Designing a nanobody against an acidic helical face of an Spx/MgsR regulator

This site on an Spx/MgsR family transcriptional regulator mixes charged and oily chemistry. Its helices display several glutamates, an aspartate and a lysine among a scattering of leucines. A binder must cover the nonpolar surface while compensating any charged groups that it removes from water.

Target sequence: MIKVYGITTCGSVKKALSFFKAKVIPYSFVDLKTTQISEETLEEWLSKQPLLRLFNTKGTKFKTLNLSKELSDEAKKEWLLKEQLLFKRPIVECEDGALLVGFDEELYLRTFSS

Starting nanobody (VHH) sequence: QVQLVESGGGLVQPGGSLRLSCAASGFTHSLFALGWFRQDPGKEREFVAALRWSDGSTAYADSVKGRFTISRDNAKNTLYLQMNNPKPEDTAVYYCARSLLFSSGMNAERVRYWGQGTQVTVSS

Predicted complex (target, then binder):
Amino acid sequence: MIKVYGITTCGSVKKALSFFKAKVIPYSFVDLKTTQISEETLEEWLSKQPLLRLFNTKGTKFKTLNLSKELSDEAKKEWLLKEQLLFKRPIVECEDGALLVGFDEELYLRTFSS
Amino acid sequence: QVQLVESGGGLVQPGGSLRLSCAASGFTHSLFALGWFRQDPGKEREFVAALRWSDGSTAYADSVKGRFTISRDNAKNTLYLQMNNPKPEDTAVYYCARSLLFSSGMNAERVRYWGQGTQVTVSS
């Protein structure tokens, strides 16, 4: 089962969900506002994507927390476990184990058209 | 997939030295900490020293500062604990440990992977 992590008000998340619905691709949605991810989940994601790609410096939560773009990797990990709206969205766990970050229609077409 | 295998334990005299090794495998990224804990029978595991793998930063328990040195060999994926001037109270089973987070050390409750342990006995 494909898992999509995000929040429903995020434009990129809306685009990803619309893509799956239009293609009639089954998925489950994990709402980052209501579901706490574990340290184990974060470590599994880090085995598949670099921390820089997982950490959102352009979103509202980053700005309202007045965080530095020069945060260390350790600080970024601690913030992600504490404030999940700092994750780049959507995060998509594919059935084959791949992890996609953000919405990219061309990538999604290549990944899910087979 | 992550495996930690300790070696180098044994009997040592006070004032001598001993080096523990932890061979580590299964790394898929470098954003973790490796460290050493020790345990007396009937007690909880006690933090000894830790090293952040990405930059080599270290932390030590106060009881071992100045006597023990944690180090690594990146090419061999091996963590070391050099135990200089050991005391009888350093007698314990020593465990290699891995966690995602590093701050002023490691928290045993956040350790995801443990080695099997190696006994160190400091004779009196």
């Amino acid at each position: 089962m494909i898992k999509v992590y995000g929040i429903t008000t995020c434009g990129s998340v809306k685009k990803a969900l619309s893509f799956f619905k239009a293609k009639v691709i089954p998925y489950s949605f994990v709402d980052l506002k209501t579901t706490q991810i574990s340290e184990e989940t974060l470590e599994e994601w880090l085995s598949k994507q670099p921390l820089l790609r997982l950490f959102n410096t352009k979103g509202t939560k980053f700005k309202t927390l007045n965080l530095s773009k020069e945060l260390s990797d350790e600080a970024k990990k601690e913030w992600l476990l504490k404030e999940q709206l700092l994750f780049k969205r959507p995060i998509v766990e594919c059935e084959d184990g791949a992890l996609l970050v953000g919405f990219d229609e061309e990538l999604y077409l290549r990944t899910f058209s087979s | 997939q992550v495996q930690l295998v300790e070696s180098g334990g044994g009997l040592v005299q006070p004032g001598g030295s001993l080096r523990l090794s932890c061979a580590a495998s299964g790394f898929t990224h470098s954003l973790f900490a490796l460290g050493w804990f020790r345990q007396d029978p009937g007690k909880e595991r006690e933090f000894v020293a830790a090293l952040r793998w990405s930059d080599g930063s270290t932390a030590y328990a106060d009881s071992v500062k100045g006597r023990f040195t944690i180090s690594r060999d990146n090419a061999k994926n091996t963590l070391y604990l050099q135990m200089n001037n050991p005391k009888p109270e350093d007698t314990a089973v020593y465990y290699c440990a891995r966690s995602l987070l590093f701050s002023s050390g490691m928290n045993a409750e956040r350790v995801r992977y443990w080695g099997q342990g190696t006994q160190v006995t400091v004779s009196s």

All structures and binding effects described here are computed predictions, not measurements. Residues are numbered sequentially along each chain, without an antibody numbering scheme.

In the starting design, the binder's CDR1 loop lies against target Glu43, Leu46, Ser47 and Leu51. Its CDR3 loop sets Leu100 and Leu101 against target Lys77, while binder Arg98, Arg110 and Arg112 form salt bridges with target Glu43, Glu39 and Glu40, respectively. Each trial mutates the parent sequence, meaning the best design so far, and is compared with it.

Trial 1. Met106 to Leu, in CDR3, gives a predicted gain and is carried forward. Neither side chain keeps a lasting contact with the target, and elsewhere binder Leu31 stops resting against target Asp73. The contacts do not explain the gain, though a less flexible side chain might help shape the loop.

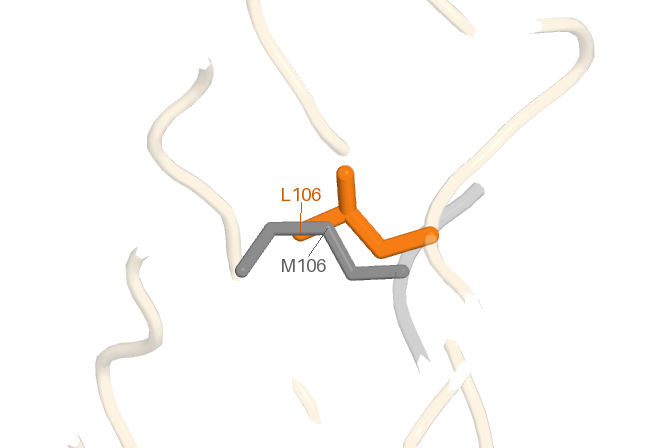
Met106 to Leu, with the old side chain gray and the new one orange; target residues, blue in close-ups, are too distant to be drawn here. Each close-up shows one of several predicted models, with close polar atoms joined by dashes; the description keeps to bonds found in a majority of the models.

Trial 2. His29 to Arg in CDR1, with Arg52 to Lys in CDR2, brings a large predicted loss. In the parent sequence, His29 hydrogen-bonds to target Glu43 and lies against target Leu46 and Ser47, while Arg52 only grazes target Glu74. The variant cannot be placed reliably on the target. Arginine may be too long for the space at position 29, but the two effects cannot be separated.

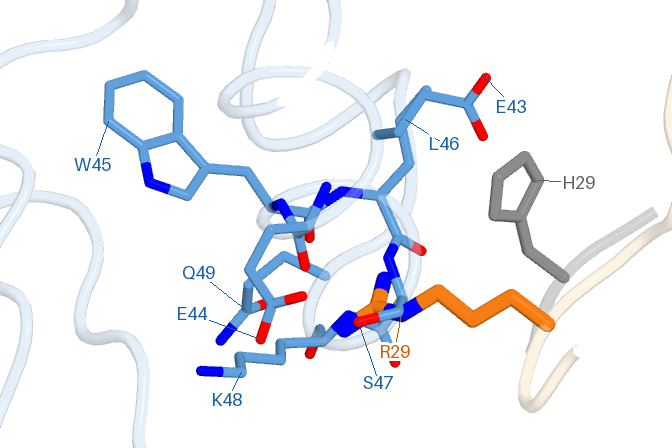
His29 to Arg, overlaid on the parent pose, with target residues Glu43 through Gln49.

Trial 3. Pairing Arg52 to Lys with Phe102 to Trp, in CDR3, is inferior by the score. Lys52 gains a salt bridge and packing with target Glu74, but the backbone hydrogen bond from Phe102 to that glutamate disappears, and Trp102 finds no stable partner. Binder Leu31, Phe32 and Arg98 pick up contacts with target Asp73, Leu46 and Ser47, respectively, while binder His29 leaves Leu46. The added contacts apparently fail to make up for those lost.

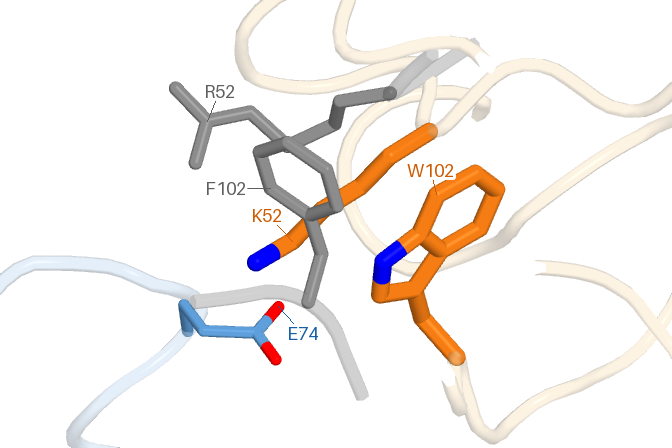
Arg52 to Lys and Phe102 to Trp, shown with target Glu74.

Trial 4. Leu101 to Tyr, alone in CDR3, causes a large predicted loss. Leu101 rests against target Lys77 and Glu78, whose charged tips sit on nonpolar stems that can suit a leucine. With tyrosine, no dependable binding geometry emerges, which suggests that a rigid ring and its hydroxyl fit this surface poorly.

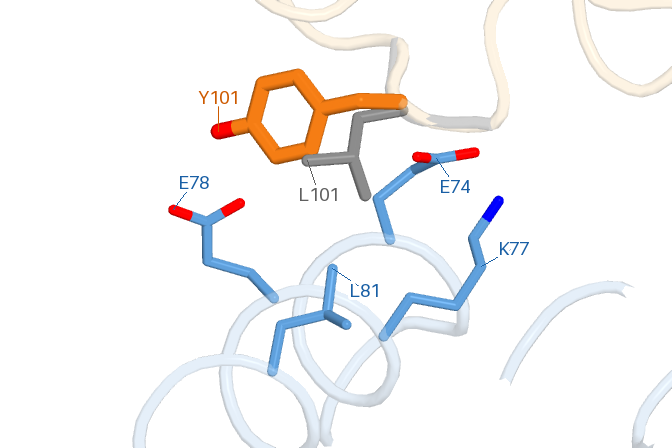
Leu101 to Tyr, overlaid on the parent pose, with target Glu74, Lys77, Glu78 and Leu81.

Trial 5. The CDR3 combination of Arg110 to Tyr and Arg112 to His is far inferior by the score. These arginines form salt bridges with target Glu39 and Glu40, and both replacements are largely uncharged at neutral pH. Lost charge pairing is a plausible cause, although the variant's placement is uncertain and neither mutation is tested alone.

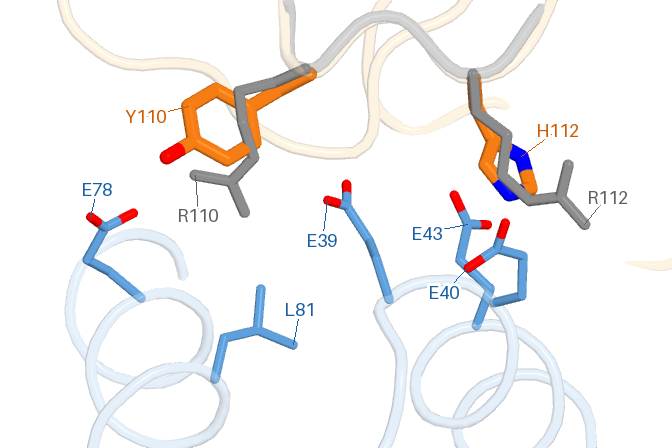
Arg110 to Tyr and Arg112 to His, overlaid on the parent pose, with target residues including Glu39, Glu40 and Glu43.

Trial 6. Phe102 to Leu with Arg112 to Lys yields a predicted loss. Phe102 has a backbone hydrogen bond with target Glu74, and Arg112 both lies against target Glu40 and pairs with its charge. The new contacts cannot be read with confidence. Lysine keeps the charge but lacks arginine's broad hydrogen-bonding group, and removing the phenyl ring could also alter the loop.

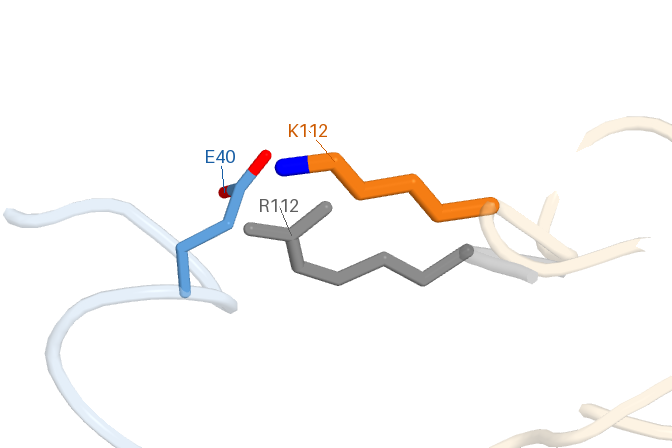
Arg112 to Lys, overlaid on the parent pose, beside target Glu40.

Trial 7. When His29 to Phe accompanies Arg112 to Lys, the predicted loss is large. Phenylalanine keeps a ring but cannot reproduce histidine's hydrogen bond to target Glu43, and the complex is again poorly defined. Sharing Lys112 with trial 6 casts suspicion on that change beside target Glu40, without establishing it as the cause.

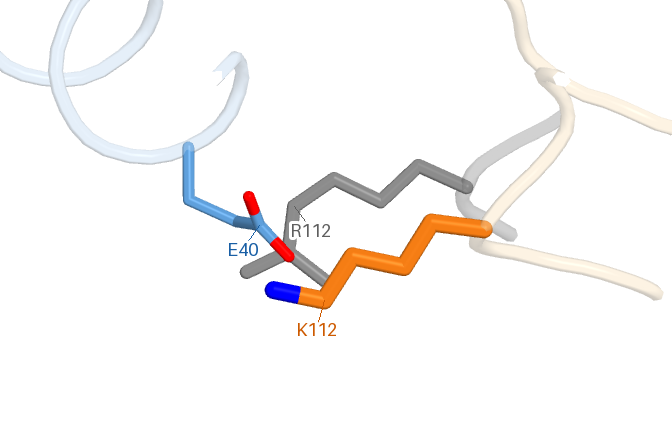
Target Glu40 and this variant's Arg112 to Lys mutation, overlaid on the parent pose.

Trial 8. Leu31 to Val, in CDR1, is far inferior by the score. Leu31 touches target Leu51 and makes a backbone hydrogen bond with target Lys77, whereas the valine variant has no reliable placement. Since both residues are hydrophobic, shape probably matters: valine is shorter and branches nearer the backbone, so it may not reach the target leucine.

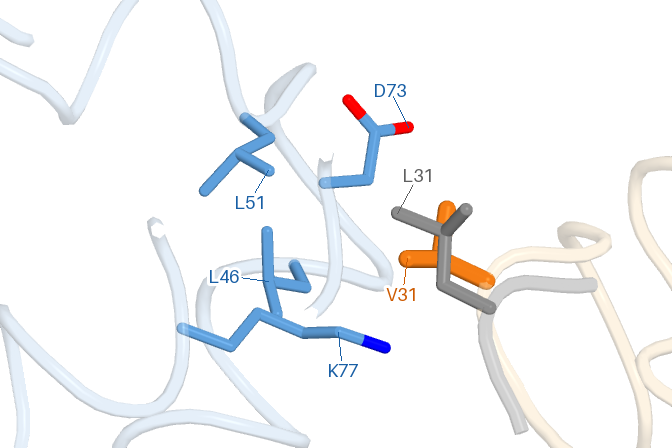
Leu31 to Val among target Leu46, Leu51, Asp73 and Lys77.

Trial 9. His29 to Lys together with Arg110 to Asn produces a large predicted loss. The pair removes the ring that hydrogen-bonds to target Glu43 and the charge that meets target Glu39, leaving the binding geometry unresolved. As in trial 2, a positive residue at position 29 does not rescue the variant, despite the acidic surroundings.

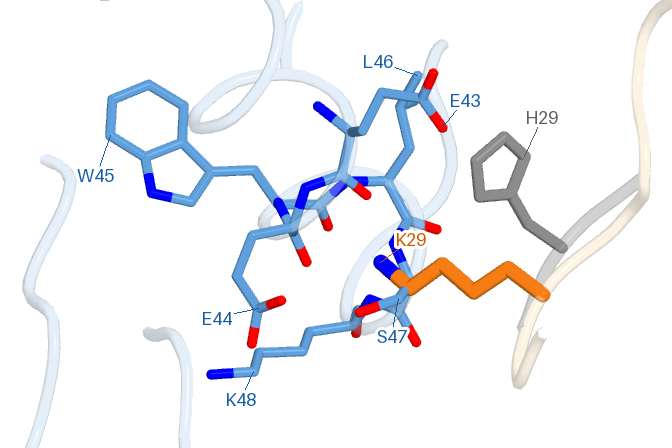
His29 to Lys, overlaid on the parent pose, with target residues Glu43 through Lys48.

Trial 10. Leu100 to Asn plus Leu101 to Asp is far inferior by the score. Leu100 nestles among target Glu39, Leu42, Glu43 and Lys77, with a backbone hydrogen bond to that lysine, while Leu101 covers target Lys77 and Glu78. No trustworthy complex is obtained. The polar replacements probably sacrifice nonpolar packing, and the aspartate may also be repelled by target Glu78.

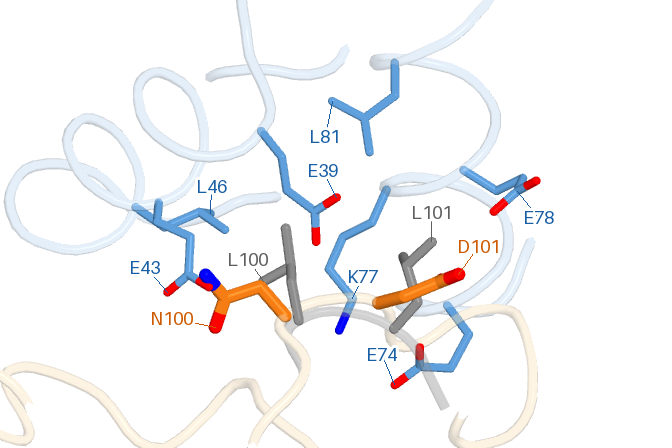
Leu100 to Asn and Leu101 to Asp, overlaid on the parent pose, with target residues including Glu39, Glu43, Lys77 and Glu78.

Trial 11. Combining Arg98 to Lys with Leu101 to Ala leads to a large predicted loss. Lysine could alter the geometry of the salt bridge to target Glu43, and alanine removes most of the side chain lying on target Lys77 and Glu78. Either might be responsible, and the modelled complex is too uncertain to decide.

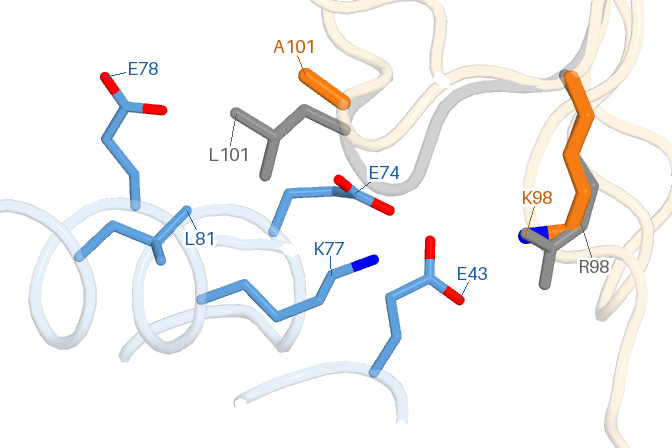
Arg98 to Lys and Leu101 to Ala, overlaid on the parent pose, with target residues including Glu43, Lys77 and Glu78.

Trial 12. Thr28 to Ser and Leu31 to Phe, both in CDR1, make a design far inferior by the score. The first trims a methyl group from the residue touching target Ser47, and the second enlarges the one touching target Leu51. The resulting orientation is doubtful. Alongside trial 8, this suggests a preference for leucine's shape at position 31, although the serine may contribute.

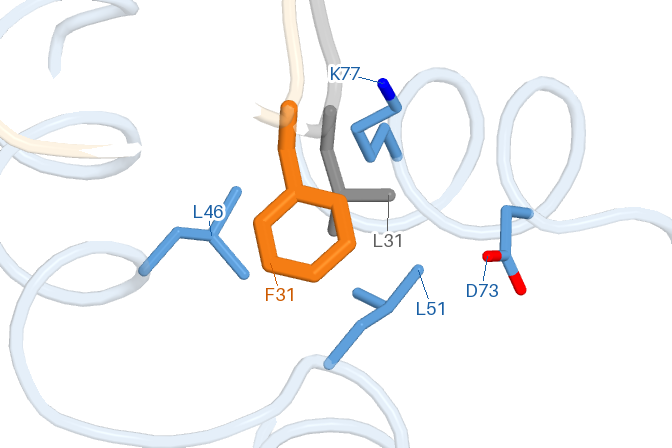
Leu31 to Phe among target Leu46, Leu51, Asp73 and Lys77.

Trial 13. Leu100 to Gln, by itself, incurs a large predicted loss. Glutamine is similar in size but puts a polar amide where leucine meets target Leu42 and its charged neighbors, and the binder no longer settles convincingly. The likely lesson is that this spot needs a nonpolar side chain, even with glutamates around it.

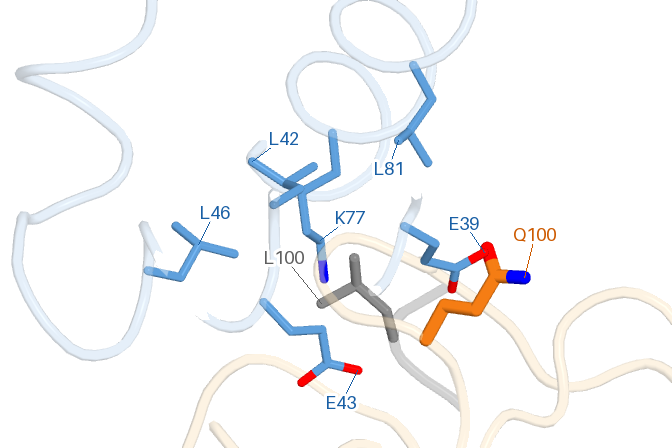
Leu100 to Gln, overlaid on the parent pose, with target Glu39, Leu42, Glu43, Leu46, Lys77 and Leu81.

Trial 14. His29 to Tyr with Leu100 to Phe is inferior by the score. Both add bulk near target Glu43, and the new contacts remain uncertain. The setback is smaller than in the trials with polar residues at position 100. That would fit a preference for hydrophobic character there, though the accompanying tyrosine clouds the comparison.

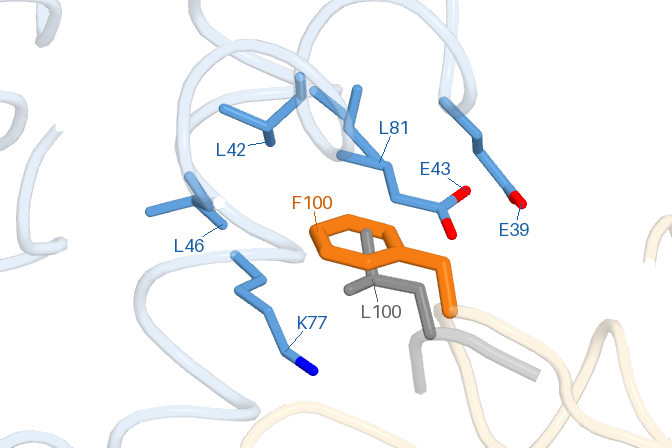
Leu100 to Phe among target Glu39, Leu42, Glu43, Leu46, Lys77 and Leu81.

Trial 15. Arg52 to Ala in CDR2, with Gly105 to Leu in CDR3, delivers a large predicted gain, and both enter the parent sequence. Position 52 only brushes target Glu74 before and after, and position 105 has no persistent target contact in either form. The differences appear elsewhere: binder Leu100 and Leu101 gain backbone hydrogen bonds to target Glu39, and Leu100 now reaches target Leu46. Replacing glycine may restrain CDR3, or removing arginine may give the loop room to settle, but neither mutation can be credited alone.

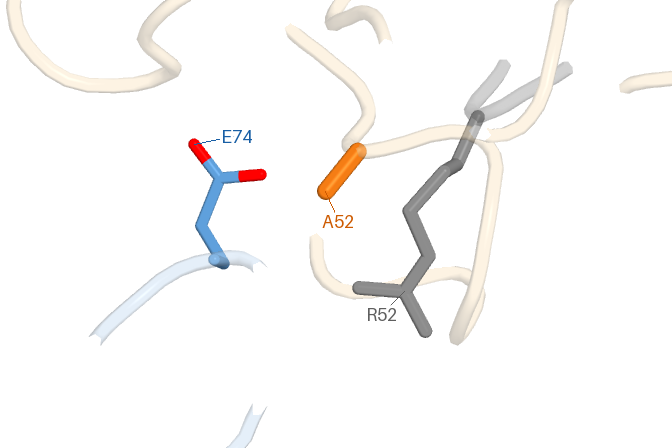
Arg52 to Ala beside target Glu74.

Trial 16. Phe32 to Val in CDR1, with Ala52 to Ser, leaves the score essentially unchanged, and neither is kept. Position 32 stays at the fringe of target Glu43 and Lys77, as position 52 does with target Glu74. Such marginal contact may explain the tolerance, although binder Leu100 loses its packing and backbone hydrogen bond with target Glu39.

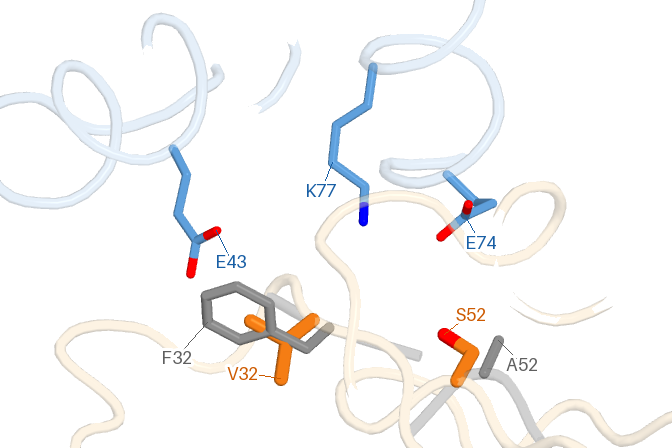
Phe32 to Val and Ala52 to Ser, with target Glu43, Glu74 and Lys77.

Trial 17. His29 to Asn, joined by Asp55 to Glu in CDR2, is superior by the score, and both are retained. In the current parent sequence, His29 no longer holds a steady target contact, whereas Asn29 hydrogen-bonds to the backbone of target Leu46. Asp55 also lacks a regular partner, but the longer Glu55 hydrogen-bonds to the backbone of target Asp73 and Glu74 and lies against the latter. These bonds may outweigh the repulsion between the two nearby glutamates, though each mutation's share is unknown.

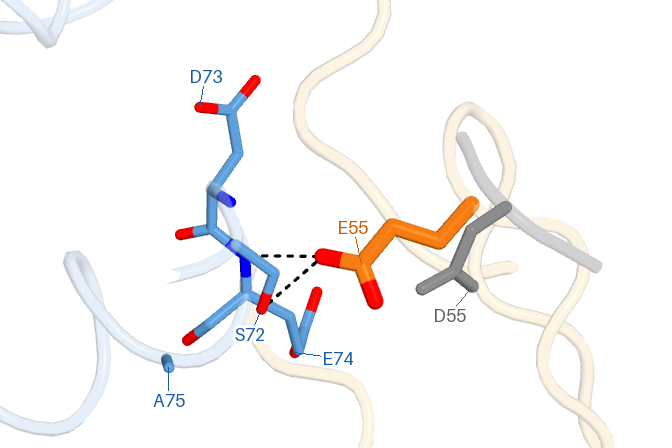
Asp55 to Glu with target Ser72, Asp73, Glu74 and Ala75.

The best design overall comes from trial 17 and carries His29 to Asn, Arg52 to Ala, Asp55 to Glu, Gly105 to Leu and Met106 to Leu. It is far superior to the starting design by the score, and its interface is predicted with confidence.

Final sequence: QVQLVESGGGLVQPGGSLRLSCAASGFTNSLFALGWFRQDPGKEREFVAALAWSEGSTAYADSVKGRFTISRDNAKNTLYLQMNNPKPEDTAVYYCARSLLFSSLLNAERVRYWGQGTQVTVSS

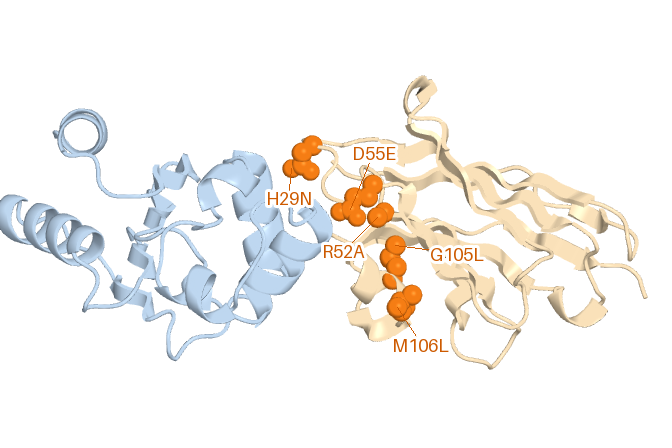
The whole final complex, with the target pale blue, the binder pale orange and the side chains that differ from the start as orange spheres.

The predictions favor a core of leucines at binder positions 31, 100 and 101, each supported by a single-mutation trial. In the final model, Leu31 covers target Leu46, Leu51 and Asp73. Leu100 sits among target Glu39, Leu42, Glu43, Leu46 and Lys77, and Leu101 lies along target Glu39, Lys77 and Glu78.

Around this core, they favor polar partners for the target's acids and backbone. Binder Arg98 pairs with target Glu43, and binder Arg112 with target Glu40 and Glu43. Both look worth keeping, though they are mutated only in pairs, while the original salt bridge from binder Arg110 is absent from the final interface. Binder Ser103 and Ser104 hydrogen-bond to target Glu78 and Glu39, respectively, binder Phe102 holds target Glu74, and binder Asn29 and Glu55 reach the target backbone. Away from close contact, the favored binder residues are leucine at 106 and the combination of a small residue at 52 with leucine at 105.

The models argue against making the core leucines polar, smaller or aromatic, and against assuming that an acidic site rewards any added positive charge. A new salt bridge can accompany a predicted loss, so each mutation is best judged by what happens across the whole interface.